Changing a minibinder against a DUF3168 domain-containing protein

The surface that this binder covers is largely helical, with loop residues at its edges. It belongs to a DUF3168 domain-containing protein from Bacteroidota, and it offers nonpolar methionine, proline and valine side chains among both acidic and basic ones. The binder is a helical miniprotein of 71 residues. All structures and binding outcomes described here are computer predictions, not measurements.

The target sequence, which may be one domain of the protein, is: MALKTSFDTDALLYGILSRSPLKAALSGGIYVGDDRPDDSAAEDVVINTLALTQEYHPQRGVSNVNVYVSDKAVRVGGAEQFVADRVRLRMLTDMAVEELRAAHVTGLALTIESQTVLKAEGVRQHFTNIRVSWNIQG

The starting binder is: SDADADEKEQRRAAQLLKFMLRLARRSGEPSPSDVRENIIKKFKEYFPQASEKVYREFVEELDRALEEWAQ

Folding the sequences together gives this model.
């Protein structure tokens, strides 16, 4: 039918995750793009569609779902340092992945392409980057 | 301090239970004993340092939920 836009894929991801138990588990919120507060130190999810073809069906696209968790302080050799909270990252990431895998929208295929844990810039957090691909048959 | 940490972990464990039961119902549910075993396994993965009190309360809540879940 009509071609989807990057705003549609953002809204679909937002809806899937906002209606899930992940929403209540986060200490912060679920945001699209720049809507995440610049100074957030909360557990947040950020959604961003990177590309979606606009010529004809099937449309192919890629979105990021980033799950943020605050670092934990540990002592290593008598010094305090800040490391990823991998147990908490795993729990929230698993919740997000399972909701994304279970999502069922007619005419759309959503696939988890990859996961990577990365350090956030400017805050003591790490995030799981969940890369999602779309195939939209129309 | 211990009471505060337990309280935080209890809240997070309640979120895990809600998540795992939703997942089990969605997947065409295995037997209640298989669901129980899997959820306890996941609890131990996500809460590896949980106190005995937190663990006991989680299992009690799980067992109550499984009794109600038999549909």
């Amino acid at each position: 039918m009509a071609l989807k836009t990057s705003f549609d894929t953002d809204a679909l991801l937002y809806g899937i995750l906002s209606r899930s138990p992940l929403k209540a588990a986060l200490s912060g919120g679920i945001y699209v793009g720049d809507d995440r507060p610049d100074d957030s130190a909360a557990e947040d999810v950020v959604i961003n569609t990177l590309a979606l073809t606009q010529e004809y069906h099937p449309q192919r696209g890629v979105s990021n779902v980033n799950v943020y968790v605050s670092d934990k302080a540990v002592r290593v050799g008598g010094a305090e340092q800040f490391v990823a909270d991998r147990v908490r990252l795993r729990m929230l990431t698993d919740m997000a992945v399972e909701e994304l895998r279970a999502a069922h929208v007619t005419g759309l295929a959503l696939t988890i392409e990859s996961q990577t844990v990365l350090k956030a810039e400017g805050v003591r957090q790490h995030f799981t980057n969940i890369r999602v691909s779309w195939n939209i048959q129309g | 301090s211990d009471a505060d940490a337990d309280e935080k972990e209890q809240r997070r464990a309640a979120q895990l239970l809600k998540f795992m039961l939703r997942l089990a119902r969605r997947s065409g549910e295995p037997s209640p004993s298989d669901v129980r075993e899997n959820i306890i396994k996941k609890f131990k993965e996500y809460f590896p340092q949980a106190s005995e009190k937190v663990y006991r309360e989680f299992v009690e809540e799980l067992d109550r939920a499984l009794e109600e879940w038999a549909q």

At the outset, the binder's first helix runs from Arg12, paired with target Glu43, through Phe19, resting on target Met95, to Arg22 and Arg26, both paired with target Glu99. Its second helix and the following loop bring Glu45, Tyr46, Phe47 and Pro48 to the target's Val87, Arg90, Met91 and Asp94. Each round makes one or more changes to the binder and compares the result with the reference, the best design so far.

Round 1 makes the change F19Y, and predicted binding is reduced. The binder's Phe19 lies against target Pro21, Met95 and Glu98. Tyrosine keeps the methionine and glutamate but loses the proline, while binder Gln15 leaves target Ala24. The added hydroxyl may be awkward to accommodate on this partly nonpolar patch.

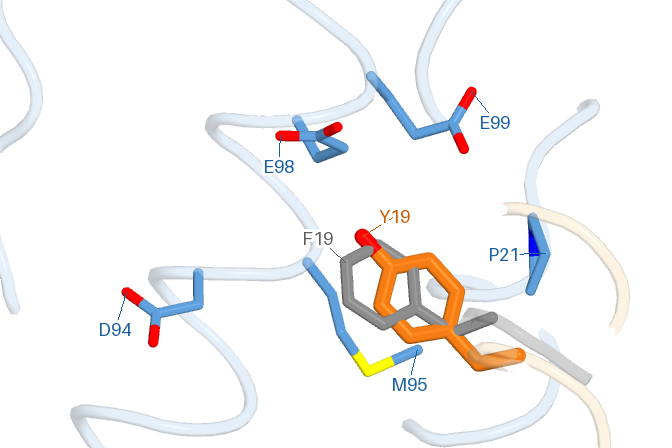
F19Y is shown near target Pro21, Met95 and Glu98, with the old side chain in gray, the new one in orange and target residues in blue. These views use one predicted model apiece and draw its polar contacts as dashes; the text counts only contacts that most of the models share.

Round 2 combines L16W, Y46V and F47I, and the variant ranks far lower. In the reference, binder Leu16 grazes target Met91, Phe47 leans on it, and Tyr46 covers target Arg90, Met91 and Asp94, hydrogen bonding to the aspartate. The variant cannot be placed reliably on the target. Losing the aromatic rings around Met91 is a plausible cause, but so is the bulk added at position 16.

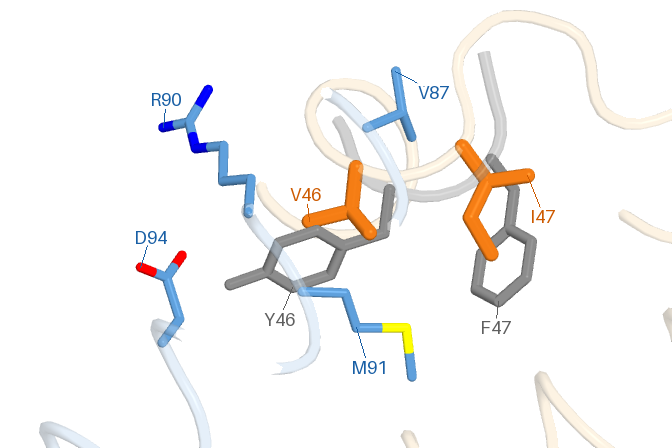
Y46V and F47I are laid onto the reference pose near target Val87, Arg90, Met91 and Asp94.

The change in round 3, R26Y, is predicted to be strongly deleterious. The binder's Arg26 forms a salt bridge with target Glu99 and touches Ala102, whereas the tyrosine variant has no dependable binding position. Tyrosine cannot supply a positive charge, which suggests that this acidic end of the site favors one.

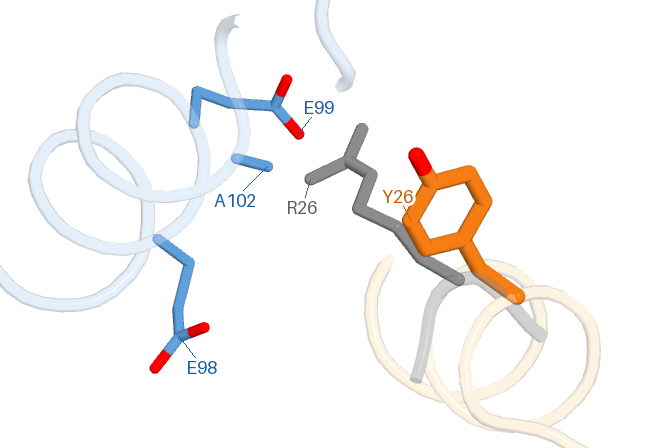
R26Y is shown beside target Glu98, Glu99 and Ala102.

Round 4 introduces E45K, Y46M and F47H, giving what is expected to be a much weaker binder. Lysine reverses the charge that pairs with target Arg90, methionine cannot reproduce the tyrosine's hydrogen bond to target Asp94, and histidine offers target Met91 a smaller, more polar ring. No reliable complex emerges, and the changes cannot be judged separately.

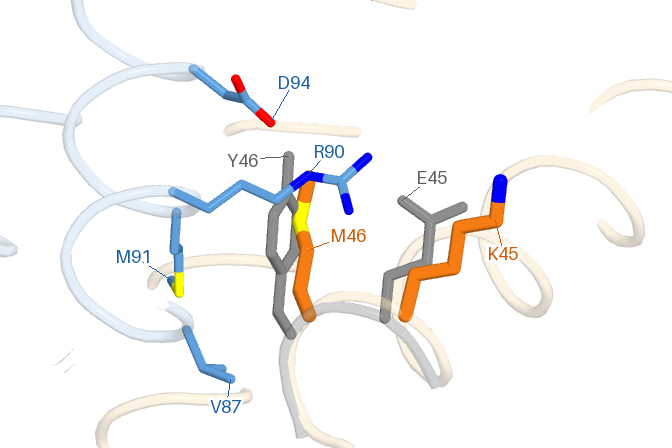
Y46M and E45K are laid onto the reference pose near target Arg90, Met91 and Asp94.

In round 5, F19I sharply reduces predicted binding. The phenylalanine spans target Pro21, Met95 and Glu98, but with isoleucine the binder's placement becomes uncertain. Nonpolar character alone seems insufficient here, since a short, branched side chain lacks the reach and flat face of a ring.

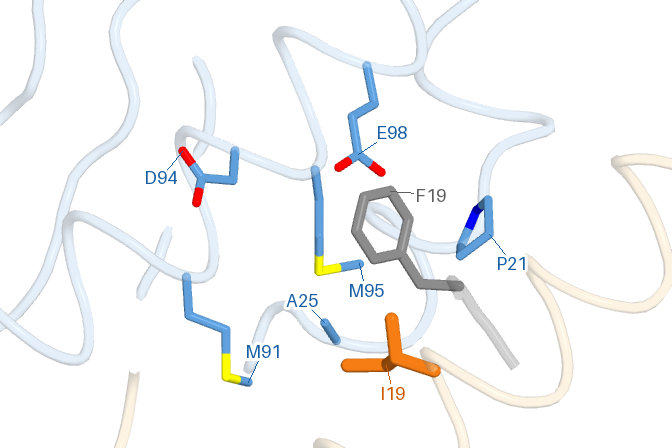
F19I is shown among target Pro21, Met95 and Glu98.

For K18M, in round 6, the predicted effect is negative. The binder's Lys18 only brushes target Pro21, and methionine makes no lasting contact, although binder Gln15 gains a hydrogen bond to the backbone of target Ala24. These small differences do not explain the decline.

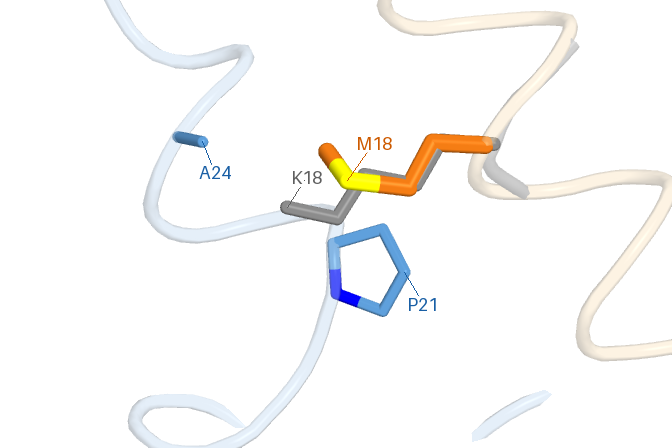
K18M is shown near target Pro21 and Ala24.

Round 7 tests Y46W, which ranks far below the reference. Binder Tyr46 uses its ring to pack among target Arg90, Met91 and Asp94, and it also hydrogen bonds to Asp94. The tryptophan variant has no well-defined pose. Its wider ring and differently placed donor probably cannot do both jobs. Together with rounds 2 and 4, this points to a preference for tyrosine itself.

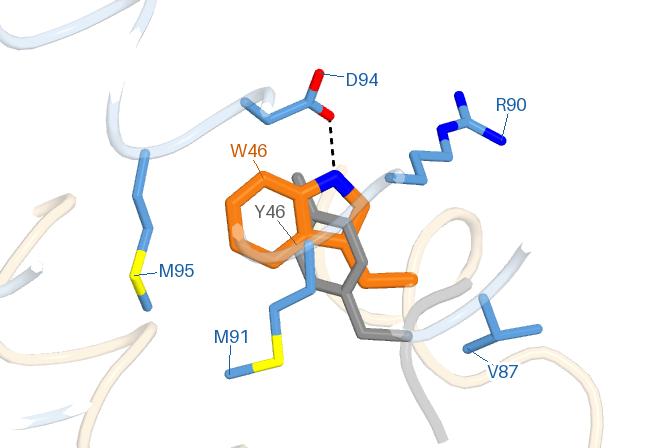
Y46W is shown beside target Arg90, Met91 and Asp94.

With Q15R in round 8, the design is expected to be a far weaker binder. Binder Gln15 sits against target Ala24 and Ala25, and the arginine variant cannot be docked with confidence. A longer side chain may crowd this spot, and its positive charge may be repelled by the nearby target Arg88.

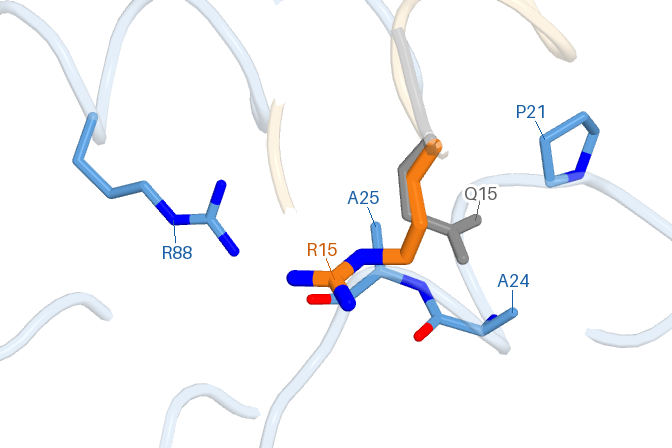
Q15R is laid onto the reference pose near target Ala24, Ala25 and Arg88.

Round 9 makes the change F19W, which is predicted to be beneficial. Tryptophan keeps the phenylalanine's contacts with target Pro21, Met95 and Glu98 and extends to Asp94. Elsewhere, binder Gln15 trades packing on target Ala24 for a hydrogen bond to its backbone, and binder Lys42 moves away from the like charge of target Arg90. Considered with tyrosine and isoleucine, the result suggests that position 19 suits a broad, mostly nonpolar ring. F19W is carried forward in the new reference.

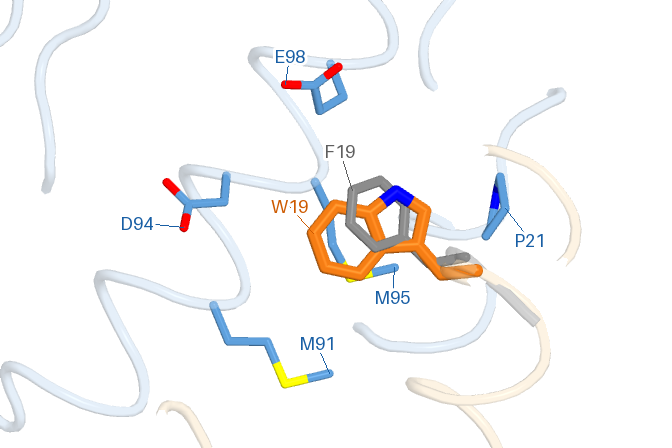
F19W is shown among target Pro21, Asp94, Met95 and Glu98.

In round 10, R22H improves predicted binding. Histidine stays against target Pro21 and replaces the arginine's salt bridge to target Glu99 with a hydrogen bond. Binder Gln15 also shifts, bonding to target Arg88 and the backbone of Ala25 instead of Ala24. A compact, polar ring may fit beside the proline better than a long, flexible chain does. R22H joins F19W in the reference.

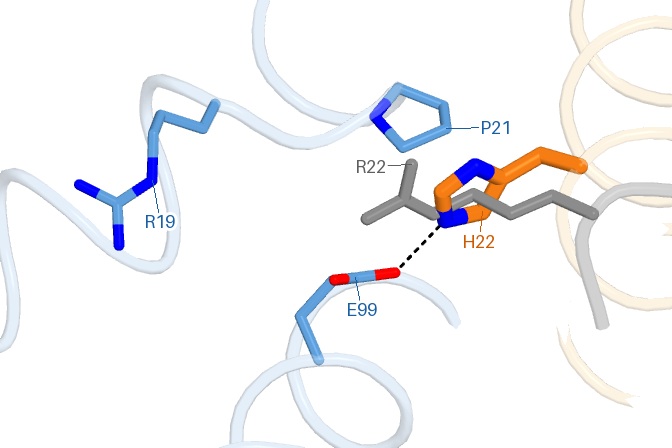
R22H is shown near target Arg19, Pro21 and Glu99.

The L16V variant of round 11 ranks lower. Valine touches target Met91, as leucine does in the reference, but binder Gln15 gives up target Ala25 and Arg88 and returns to Ala24, while binder Lys42 again approaches target Arg90. The shorter side chain may let the binder settle less favorably, and valine is also a poorer helix former. Leu16 stays.

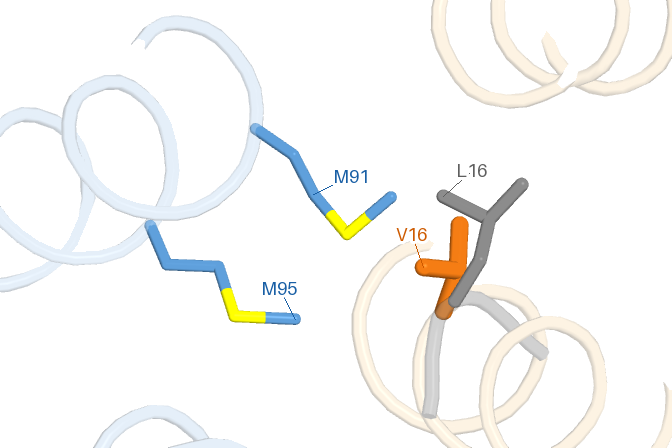
L16V is shown beside target Met91 and Met95.

Round 12 combines R12N, Q15T and D34V, and the predicted effect is positive. The binder's Arg12 pairs with target Glu43 but lies against the like-charged Arg88. Asparagine instead hydrogen bonds to Arg88 and touches target Met91. Thr15 keeps the glutamine's bond to Arg88 and exchanges target Ala25 for Met91 and Met95. Position 34 has no lasting target contact with either side chain.

Nearby, binder Lys8 forms a salt bridge with target Asp85, and binder Arg11 takes over Glu43, though it too lies near Arg88. The binder loses the contacts of Trp19 with Glu98, His22 with Glu99 and Pro48 with Val87. Small, neutral side chains plausibly suit the space between the arginine and the methionines, but no one change can take the credit. All three enter the reference.

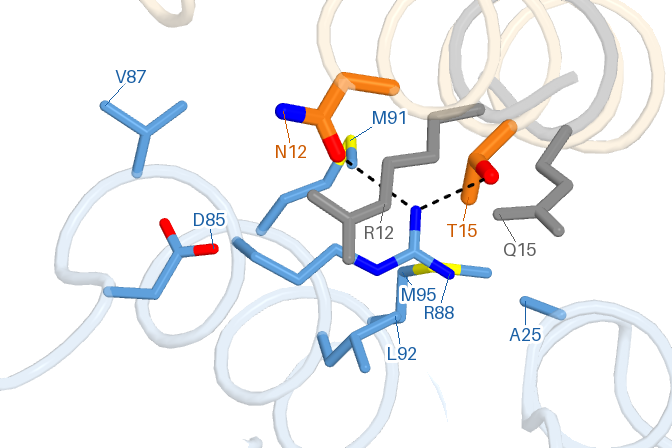
Q15T and R12N are shown near target Ala25, Arg88, Met91 and Met95.

In round 13, E45G is predicted to be neutral. Binder Glu45 forms a salt bridge with target Arg90, which glycine hardly reaches. The pair evidently adds little in the model, perhaps because water competes for both charges. The reference keeps its glutamate.

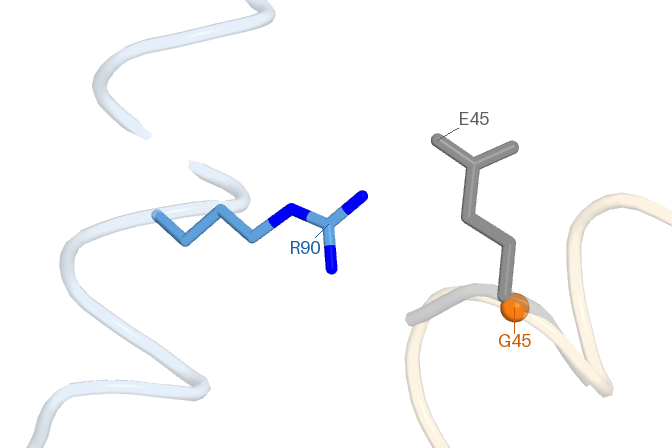
E45G is shown beside target Arg90.

Round 14 brings together L16V, H22F and E45Q, and predicted binding is greatly reduced. Val16 still touches target Met91 and Phe22 still meets target Pro21, but Gln45 only grazes target Arg90. Binder Lys8 also loses target Asp85, and binder Trp19 loses the contact with Met91 that it has in the reference. L16V is unfavorable alone in round 11, while losing the charge at position 45 is tolerated in round 13. Phenylalanine may add to the cost, but its effect is not isolated.

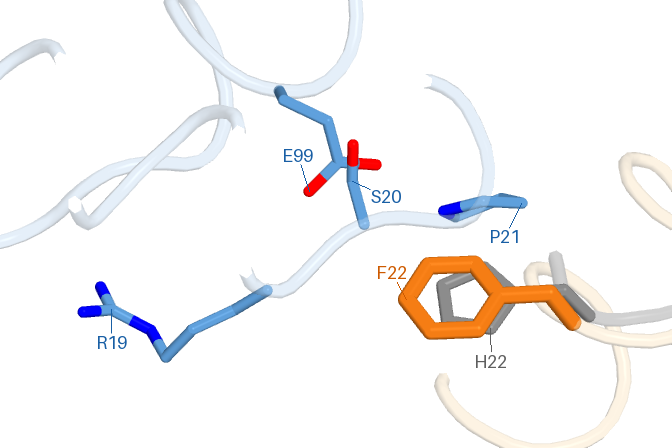
H22F is shown near target Arg19, Ser20, Pro21 and Glu99.

Round 15 makes the change E60R, and predicted binding is essentially unchanged. Position 60 is in the binder's third helix, where neither side chain engages the target, so the charge reversal is probably too remote to matter. It is not kept.

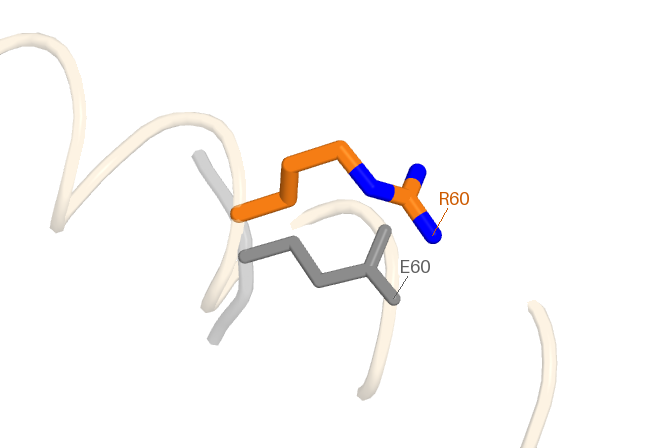
E60R is shown with no target residue close enough to draw.

The V59L variant of round 16 ranks about level with the reference. Neither valine nor leucine holds a target contact from this third-helix position, and the binder appears to accommodate the extra carbon. Val59 is retained.

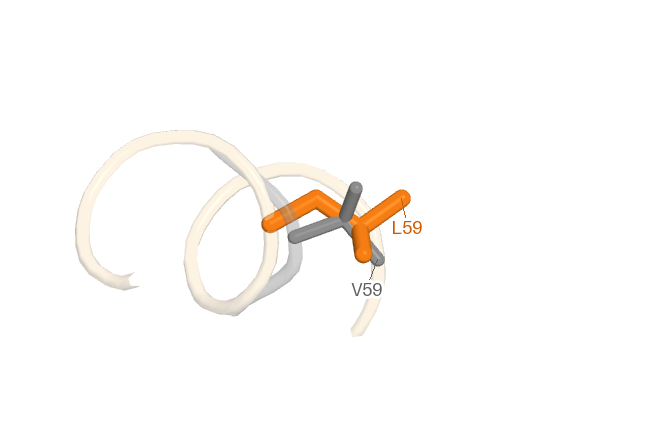
V59L is shown with no target residue in range.

E57K, in round 17, is predicted to be neutral. This charge reversal also lies in the binder's third helix, with no steady target partner before or after. The reference stays as it is.

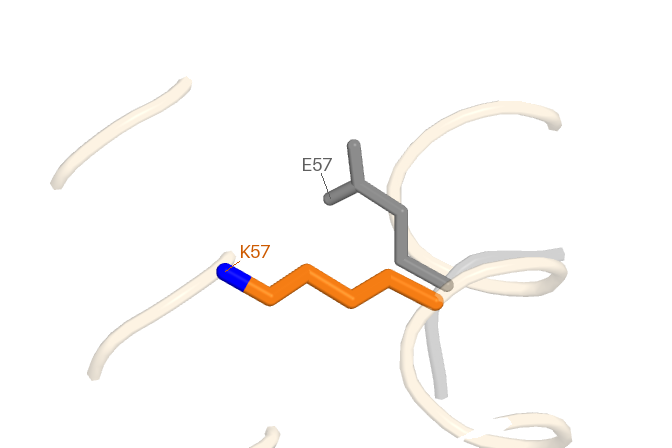
E57K is shown without any nearby target residue.

Round 18 tests N12W, and the predicted effect is strongly negative. Binder Asn12 hydrogen bonds to target Arg88 and touches Met91, whereas tryptophan merely rests on Arg88. Binder Arg11 also loses its salt bridge to target Glu43, and Thr15 comes off target Met95. The large ring probably displaces this end of the helix, so the side chain favored at position 19 is a poor fit two turns away.

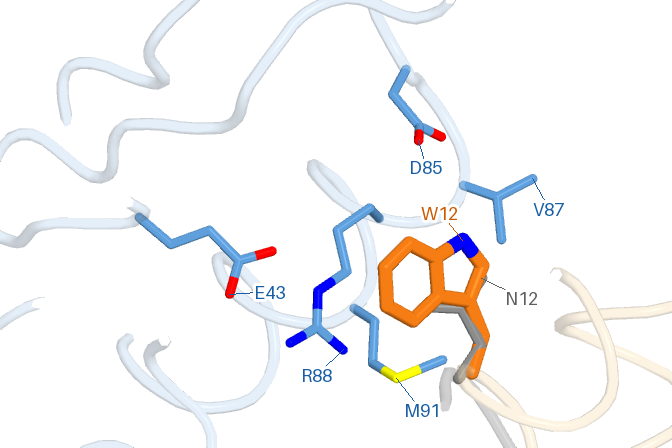
N12W is shown among target Glu43, Asp85, Arg88 and Met91.

Round 19 combines A5Q, N38R and E57K, with no appreciable effect on predicted binding. The changes fall in the binder's first, second and third helices, and none of the old or new side chains stays in contact with the target. They are not carried forward.

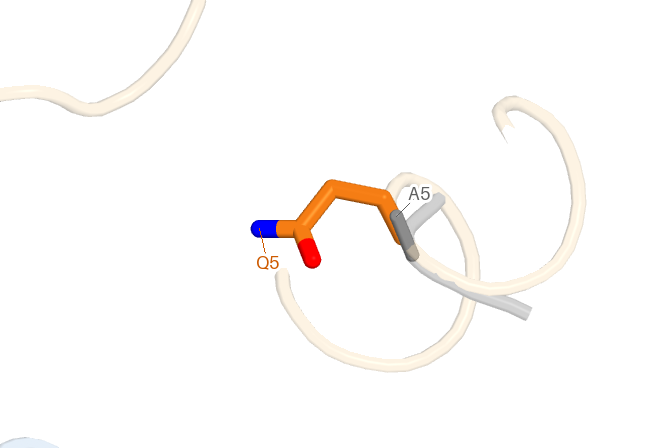
A5Q is shown with no target residue near enough to include.

The best design overall is the one from round 12, carrying R12N, Q15T, F19W, R22H and D34V. Its interface is predicted with confidence, and it is expected to be a much stronger binder than the starting design.

Its sequence is: SDADADEKEQRNAATLLKWMLHLARRSGEPSPSVVRENIIKKFKEYFPQASEKVYREFVEELDRALEEWAQ

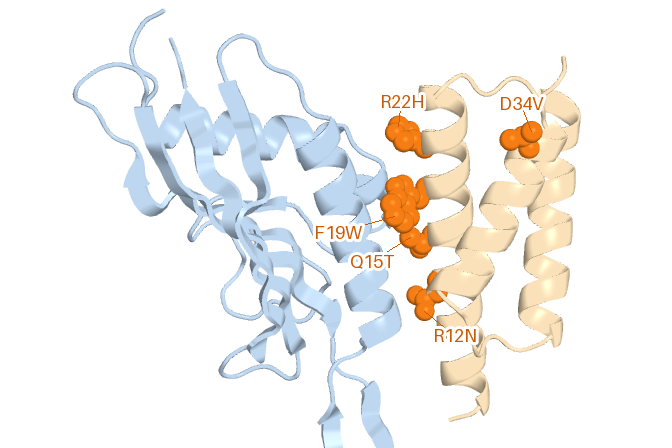
The whole final complex is shown with the target in pale blue, the binder in pale orange and the side chains that differ from the start as orange spheres.

The predictions favor a binder that surrounds the target's Met91 and Met95 with well-fitted side chains. Tryptophan at binder position 19 covers both methionines and reaches Asp94, supported by Leu16 and Phe47 on Met91. Position 46 favors tyrosine, which combines packing with a hydrogen bond to Asp94. Small, neutral, polar residues at positions 12 and 15, here asparagine and threonine adopted together, bond to target Arg88, and histidine at position 22 suits target Pro21.

Positive charges on the binder meet acidic residues at both ends of the site. Lys8 and Arg11 pair with target Asp85 and Glu43, and Arg26 pairs with Glu98 and Glu99, beside Leu23 on Glu98. The salt bridge from binder Glu45 appears dispensable, and the changes tried in the third helix make little difference.

The predictions argue against tryptophan at binder positions 12 and 46, arginine at 15, valine at 16, methionine at 18, isoleucine or tyrosine at 19, and tyrosine in place of the charge at 26.